Client: A tryptophan, the second of an adjacent pair on a loop, sits in the middle of this site on a TsaA-like domain-containing protein from Spirochaetia.

The target is: MEKMFREIGYVVEGKDVLIQMLPEYAQGLTGLKGFSHLMVLWYPHKANTGEEAPILVEKPYRLAPEALGIFATRSPLRPNSICVSIATVASVDESQGTIGLWWIDAEDGTPVLDIKPYHPSSDRVRDVTLPAWCASWPGYYEESGDFAWDKEFLF

The starting minibinder is: MTPAQRELLARMKERLNRLRDRLRRHAIENGIEPDEKAITEEALRMRRQQVRFPEEAKLMPELERMVQ

Co-folded model of the target and the binder:
């Protein structure tokens, strides 16, 4: 039996990048103002080709094993194509039901499945360890913009 | 470069330019003289922080050449 998830809004890109909430969920923004970062869960509708998602991926990263399980990756092509982005909040307009973002890697029209405020108590872990094949990746979100992801992704 | 890649690159450039415009507006709103080189560097950095699709990652070097 399949479970149904409701889209709660959409990415709208013009001069600014917004999440436009569906009217029935706009009140859910109450109290969101003041959080600098959100976790945005979205569906990569343009990347869905109808192809069956692989469970094993052949060497998806530069130093990865020759076979890596899909759940050890952040590939959007997976059994449930749910992408997660940390986004910096530029504004919250409760009356219009919109959230302004500085940037998100989801394009205009992308369905948003959920949003959650970034809570350090839940989302920030000290002393993280990683497998050797990704141990050299940037340790913080702010550092990843200087990394050569074009050389790292092999898939 | 395939036609599909060229189209994707065009969309990536358009989105990057909108981000540059947002950064420029922010600078002006805070009384800071816009520095176009610094704005472009920051926009590219922010874009690279959220690269998750391999086809976009492969086009990032070309995008950087086009705007720098």
């Amino acid at each position: 039996m399949e479970k149904m998830f409701r889209e709660i809004g959409y990415v709208v890109e013009g001069k600014d990048v917004l999440i436009q909430m569906l009217p029935e969920y706009a009140q859910g923004l109450t109290g969101l103002k003041g959080f600098s970062h959100l976790m945005v869960l979205w569906y990569p509708h343009k990347a869905n080709t109808g192809e069956e998602a692989p469970i094993l991926v052949e060497k998806p990263y530069r130093l990865a094993p020759e076979a890596l399980g899909i759940f050890a990756t952040r590939s959007p092509l997976r059994p449930n194509s749910i992408c997660v982005s940390i986004a910096t909040v530029a504004s919250v307009d409760e009356s219009q039901g919109t959230i302004g973002l500085w940037w998100i890697d989801a394009e205009d029209g992308t369905p948003v499945l959920d949003i959650k405020p970034y809570h350090p108590s839940s989302d920030r872990v000290r002393d993280v360890t990683l497998p050797a094949w990704c141990a050299s990746w940037p340790g913080y979100y702010e550092e990843s913009g200087d990394f050569a992801w074009d050389k790292e992704f092999l898939f | 470069m395939t036609p599909a890649q060229r189209e994707l690159l065009a969309r990536m450039k358009e989105r990057l330019n909108r981000l540059r415009d947002r950064l420029r507006r922010h600078a002006i709103e805070n009384g800071i003289e816009p520095d176009e080189k610094a704005i472009t560097e920051e926009a590219l950095r922010m874009r690279r922080q959220q690269v998750r699709f391999p086809e976009e990652a492969k086009l990032m070097p070309e995008l950087e050449r086009m705007v720098q």

Consultant: That is the target's W103, next to W102. The structures and binding effects here are all computed predictions, not measurements.

Client: What does R15V, in the binder's first helix, do?

Consultant: It is predicted to bind worse. Arginine forms a salt bridge with target E13, hydrogen bonds to the I104 and A106 backbones, and lies against W103 and E107. Valine keeps only W103, so the lost polar contacts probably matter. The starting design remains the current lead.

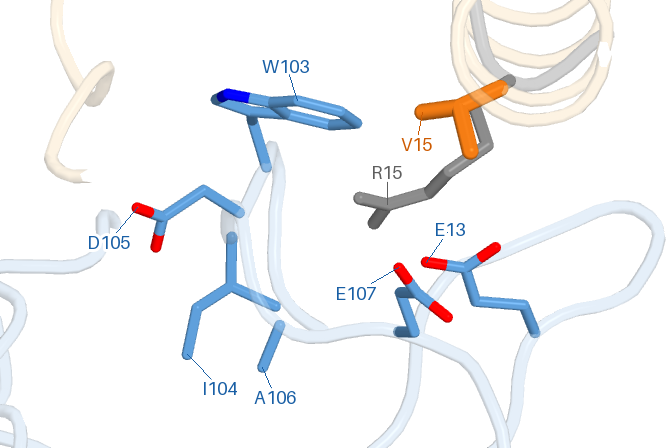
R15V, with the old side chain gray, the new one orange, and target residues including E13, W103 and A106 blue. Throughout, dashed lines are the polar contacts of just the one model drawn; a bond that most other predictions lack is treated as absent in the text.

Client: And R52Q, in the loop between helices 2 and 3?

Consultant: The modelled interaction gets stronger, making this the current lead. Arginine pairs with target D105 but sits near the positive R74. Glutamine gives up the salt bridge, keeps the hydrogen bonds to target S85 and the V84 backbone, and adds one from its own backbone to D105. Relief from repulsion is a likely reason.

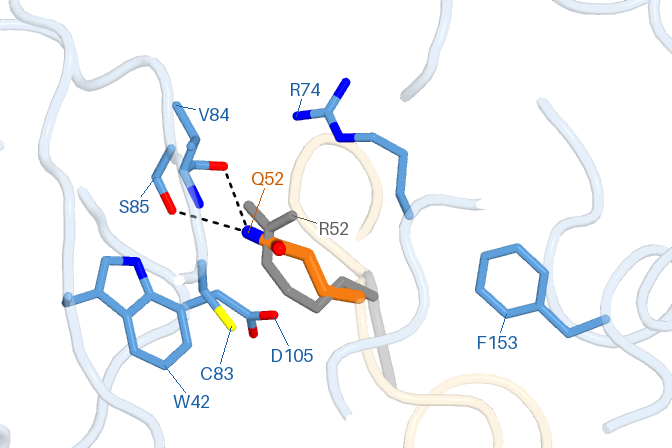
R52Q among target R74, V84, S85 and D105.

Client: What about M66L, in helix 3?

Consultant: Predicted binding is about the same. Neither side chain makes steady contact with the target, and the substitution is not kept.

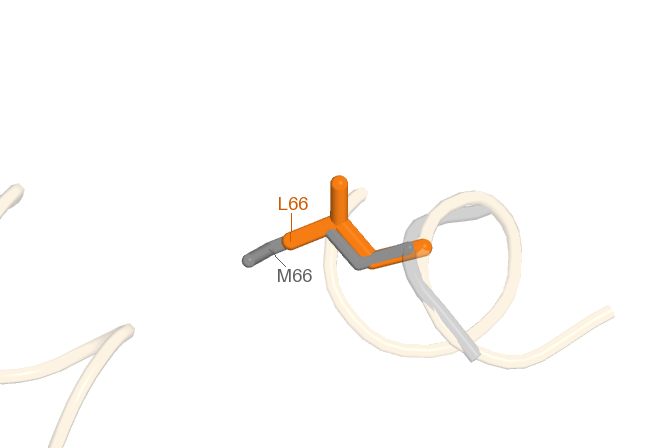
M66L, with no target residue close enough to draw.

Client: K13L, in helix 1?

Consultant: The modelled interaction hardly changes. Neither lysine nor leucine engages the target consistently, and the binder keeps K13.

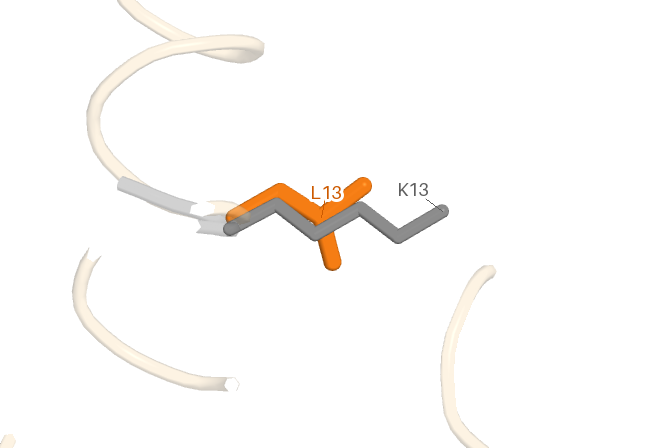
K13L, without any target residue nearby.

Client: How does L19W, further along that helix, fare?

Consultant: The design is predicted to bind worse, so leucine stays. Both side chains rest on target W103, and the contacts alone don't explain the loss.

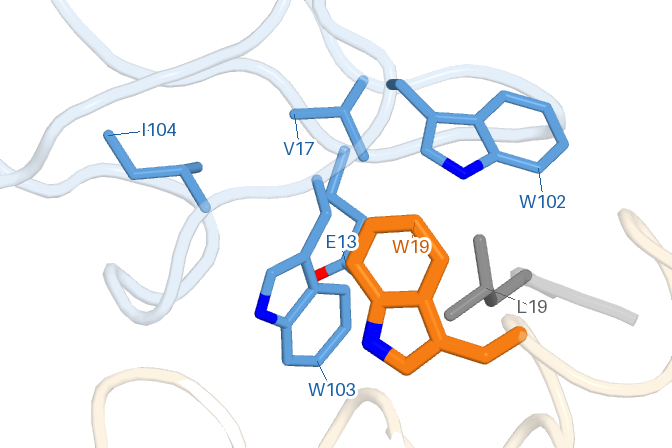
L19W near target V17, W102 and W103.

Client: And R48K, in helix 2?

Consultant: Predicted binding holds level. Like arginine, lysine lies against target G145 and hydrogen bonds to its backbone, so either donor seems adequate. The current lead keeps arginine.

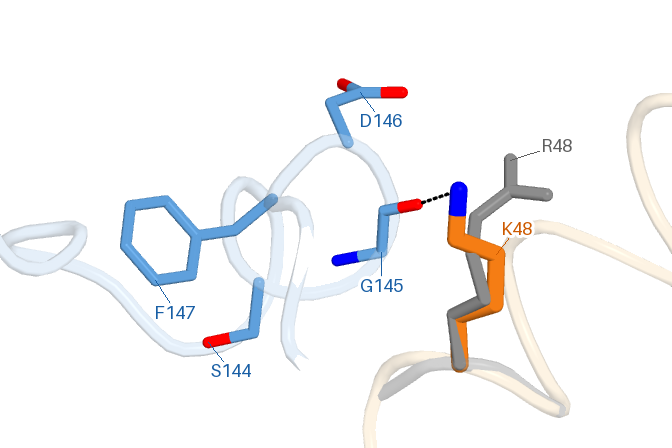
R48K beside target S144, G145, D146 and F147.

Client: Back in the binder's loop, what does Q52W do?

Consultant: It weakens the modelled interaction. Tryptophan contacts target W42, R74, V84 and D105 and still bonds to S85, but loses the hydrogen bond to the V84 backbone. Extra bulk apparently cannot replace a well-placed neutral amide, and glutamine stays.

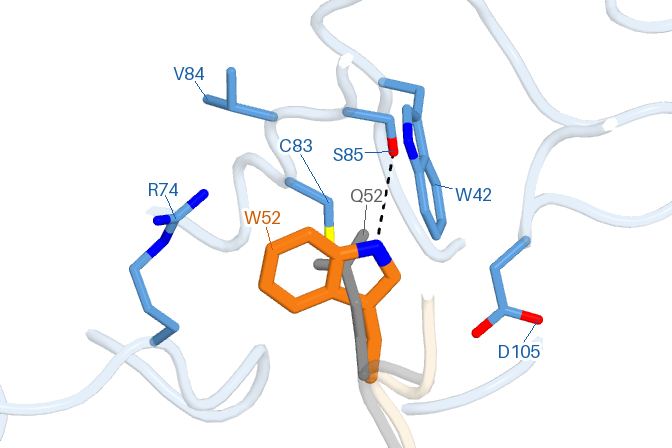
Q52W among target W42, R74, V84 and S85.

Client: What about L23I in helix 1 together with R47M in helix 2?

Consultant: This design is predicted to bind better and becomes the current lead. Isoleucine only grazes target W102, where leucine sits against it. Methionine keeps arginine's contact with target W103 while dropping a salt bridge to D105. A flexible nonpolar chain may suit that ring, but neither substitution can be credited alone.

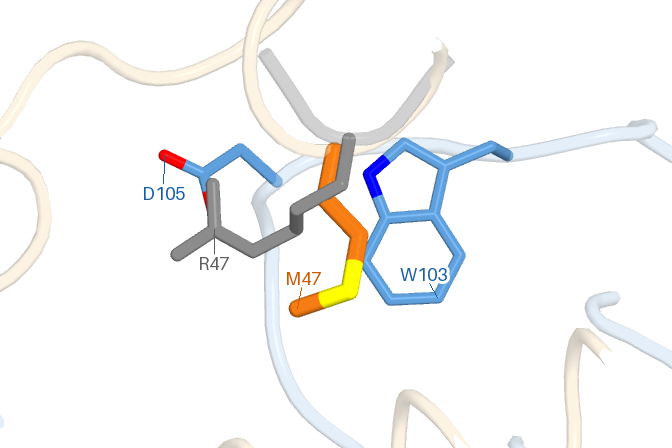
R47M beside target W103 and D105.

Client: F53V, in the binder's loop?

Consultant: There is little change in predicted binding. Phenylalanine touches target W42, P44, A47 and P76, whereas valine reaches only A47. Contacts also shift elsewhere, but they don't clearly explain this tolerance. Phenylalanine is retained.

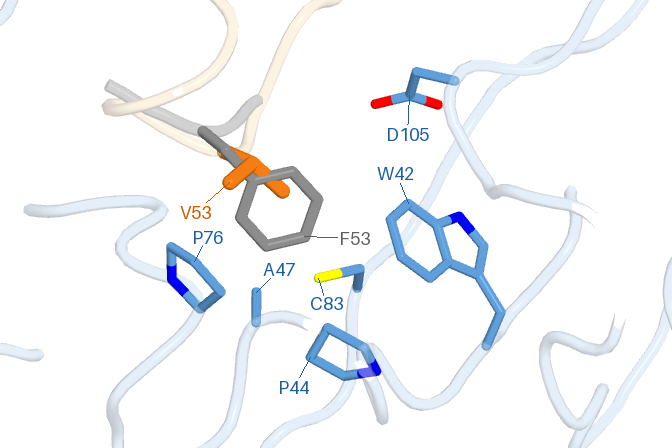
F53V near target W42, P44, A47 and P76.

Client: And M47F, in helix 2?

Consultant: The modelled interaction gets weaker, so methionine stays. Both residues meet target W103, but the backbone bond from binder Q52 to target D105 disappears, as does the contact of binder A57 with target W149. The rigid ring may shift how the binder sits.

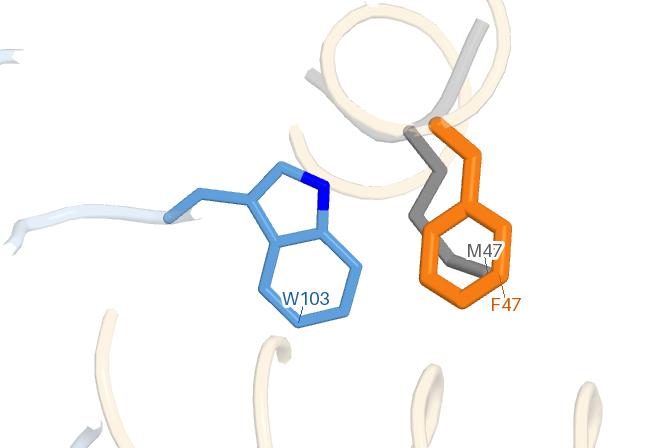
M47F next to target W103.

Client: What happens with R15T in helix 1 plus R45N in helix 2?

Consultant: The pair is predicted to bind far worse and is dropped. Threonine keeps target W103 but loses the E13 salt bridge and the bonds to the I104 and A106 backbones. Asparagine trades a hydrogen bond to the target's E142 backbone for one to D146. Given R15V, losing binder R15 probably contributes, though the shares cannot be separated.

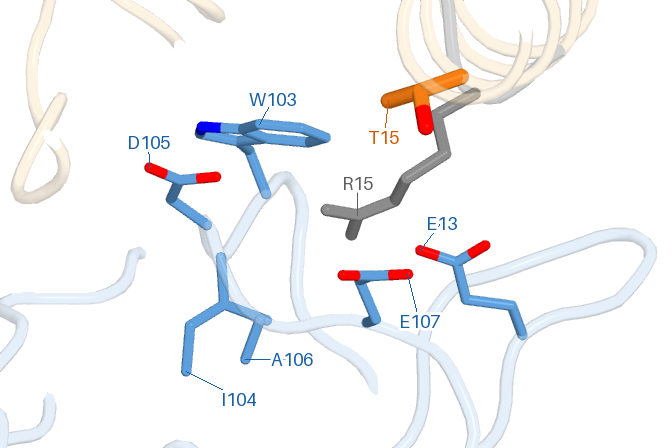
R15T with target E13, W103, I104 and A106.

Client: R65A with M66L, both in helix 3?

Consultant: The modelled interaction is essentially unchanged. Neither position holds a steady target contact before or after, and neither substitution carries forward.

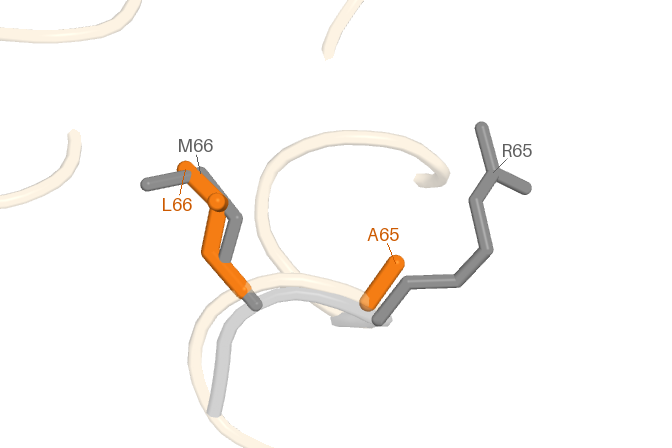
R65A and M66L, with no target residue in drawing range.

Client: What does the loop reversal Q52R do?

Consultant: Predicted binding gets worse. Arginine still bonds to target V84 and S85, but again brings its charge near R74, this time without a salt bridge to D105. That supports the repulsion explanation, and glutamine remains.

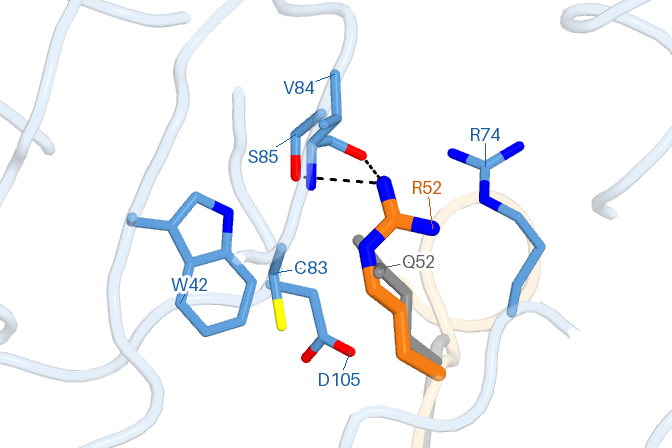
Q52R among target R74, V84, S85 and D105.

Client: And R15N alone, in helix 1?

Consultant: The modelled interaction gets far weaker, so arginine stays. Asparagine touches only target W103. Although polar, it lacks the charge and probably the reach to link E13 with the I104 and A106 backbones. Binder R22 also loses its bond to the target's W102 backbone.

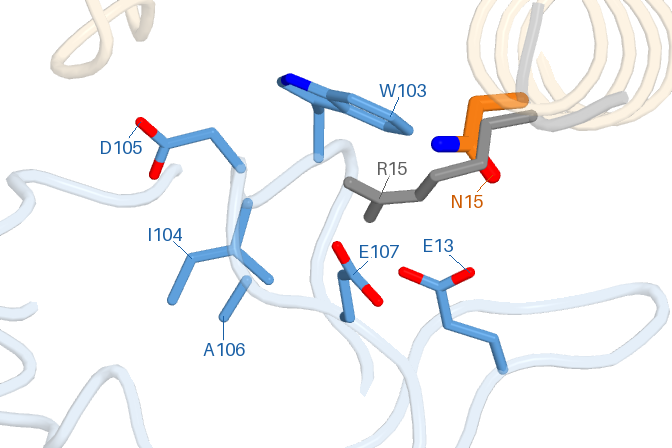
R15N with target E13, W103, I104 and A106.

Client: How about R15K in helix 1 with M46I in helix 2?

Consultant: That design is predicted to bind worse and is set aside. Lysine preserves the charge, yet contacts only target W103. Isoleucine keeps methionine's contact with target W102 and adds W103. Arginine's branched group of hydrogen bond donors may matter beyond its charge, though the pairing leaves that uncertain.

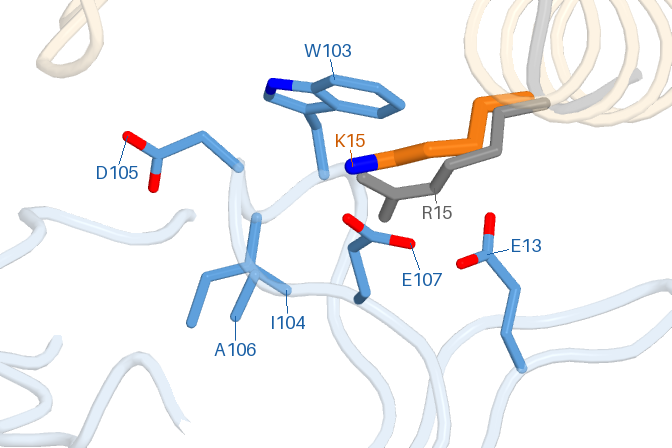
R15K near target E13, W103 and E107.

Client: E56K, in helix 3?

Consultant: The modelled interaction gets stronger, and this becomes the current lead. Glutamate sits near the similarly negative target D105 and E107, while lysine forms salt bridges with both. Turning repulsion into attraction is the likely cause.

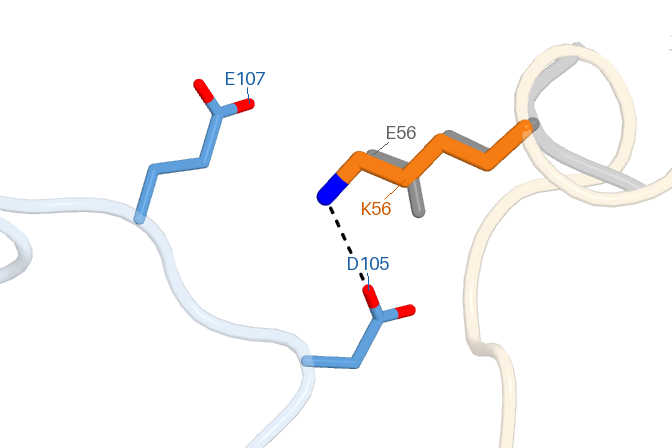
E56K beside target D105 and E107.

Client: What does R22P do in helix 1?

Consultant: It is predicted to bind worse, so arginine is kept. Arginine pairs with target D16, lies on W102 and bonds to the L101 backbone, while proline merely brushes K15 and D16. Lacking a backbone NH, proline may also disturb the helix.

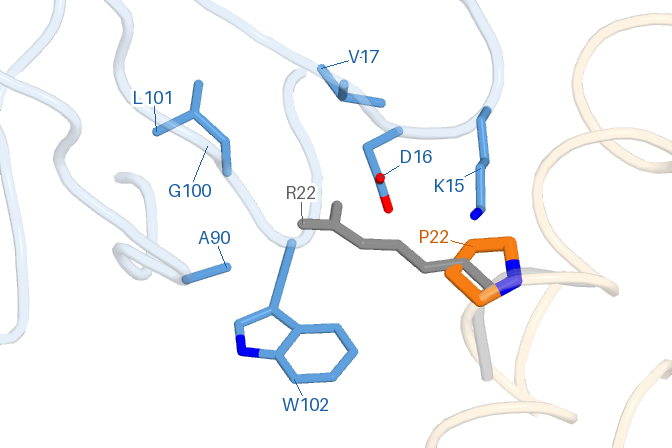
R22P near target K15, D16, L101 and W102.

Client: And R48K in helix 2, now on this lead?

Consultant: Predicted binding again stays about level. Lysine reproduces arginine's contacts with target G145, although binder R18 loses contacts with target E13 and G14. The substitution is not adopted.

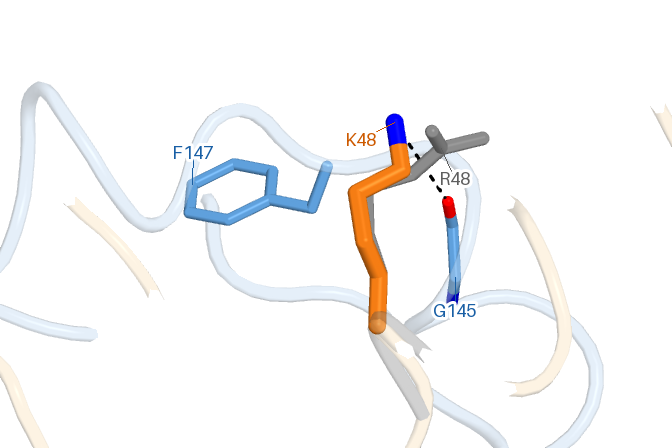
R48K beside target G145 and F147.

Client: Which design comes out best overall?

Consultant: The one carrying L23I, R47M, R52Q and E56K. It is predicted to bind far better than the start, with a confidently modelled interface.

Its sequence is: MTPAQRELLARMKERLNRLRDRIRRHAIENGIEPDEKAITEEALRMMRQQVQFPEKAKLMPELERMVQ

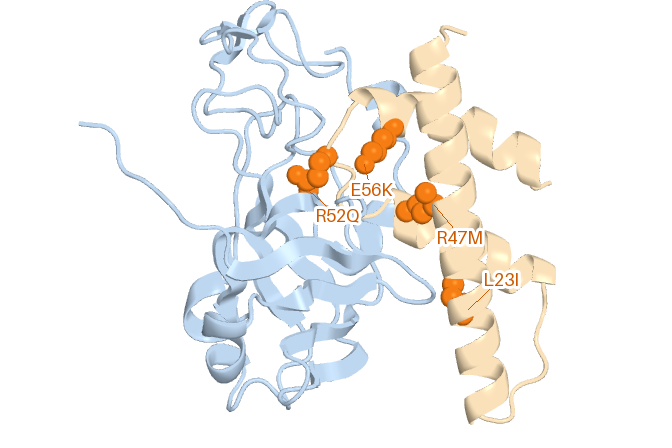
The final complex, with the target pale blue, the binder pale orange, and side chains that differ from the start as orange spheres.

Client: So what does this target want from a binder?

Consultant: The predictions favor arginine at binder position 15, joining target E13 to the I104 and A106 backbones, and arginine over proline at 22, beside target D16 and W102. Against target W103, they favor leucine at binder position 19 and methionine at 47 over the aromatic alternatives tried, though methionine's gain over arginine comes together with L23I.

The favored charge depends on the neighborhood: lysine at binder position 56 faces the acidic target D105 and E107, while neutral glutamine at 52 bonds to the target's V84 backbone without repelling R74. Binder position 48 accepts lysine and 53 accepts valine, and the substitutions at 13, 65 and 66 make little difference.

On the binder, the predictions argue against replacing R15, putting proline at 22, adding large rings at 19, 47 or 52, and placing positive charge at 52 or negative charge at 56.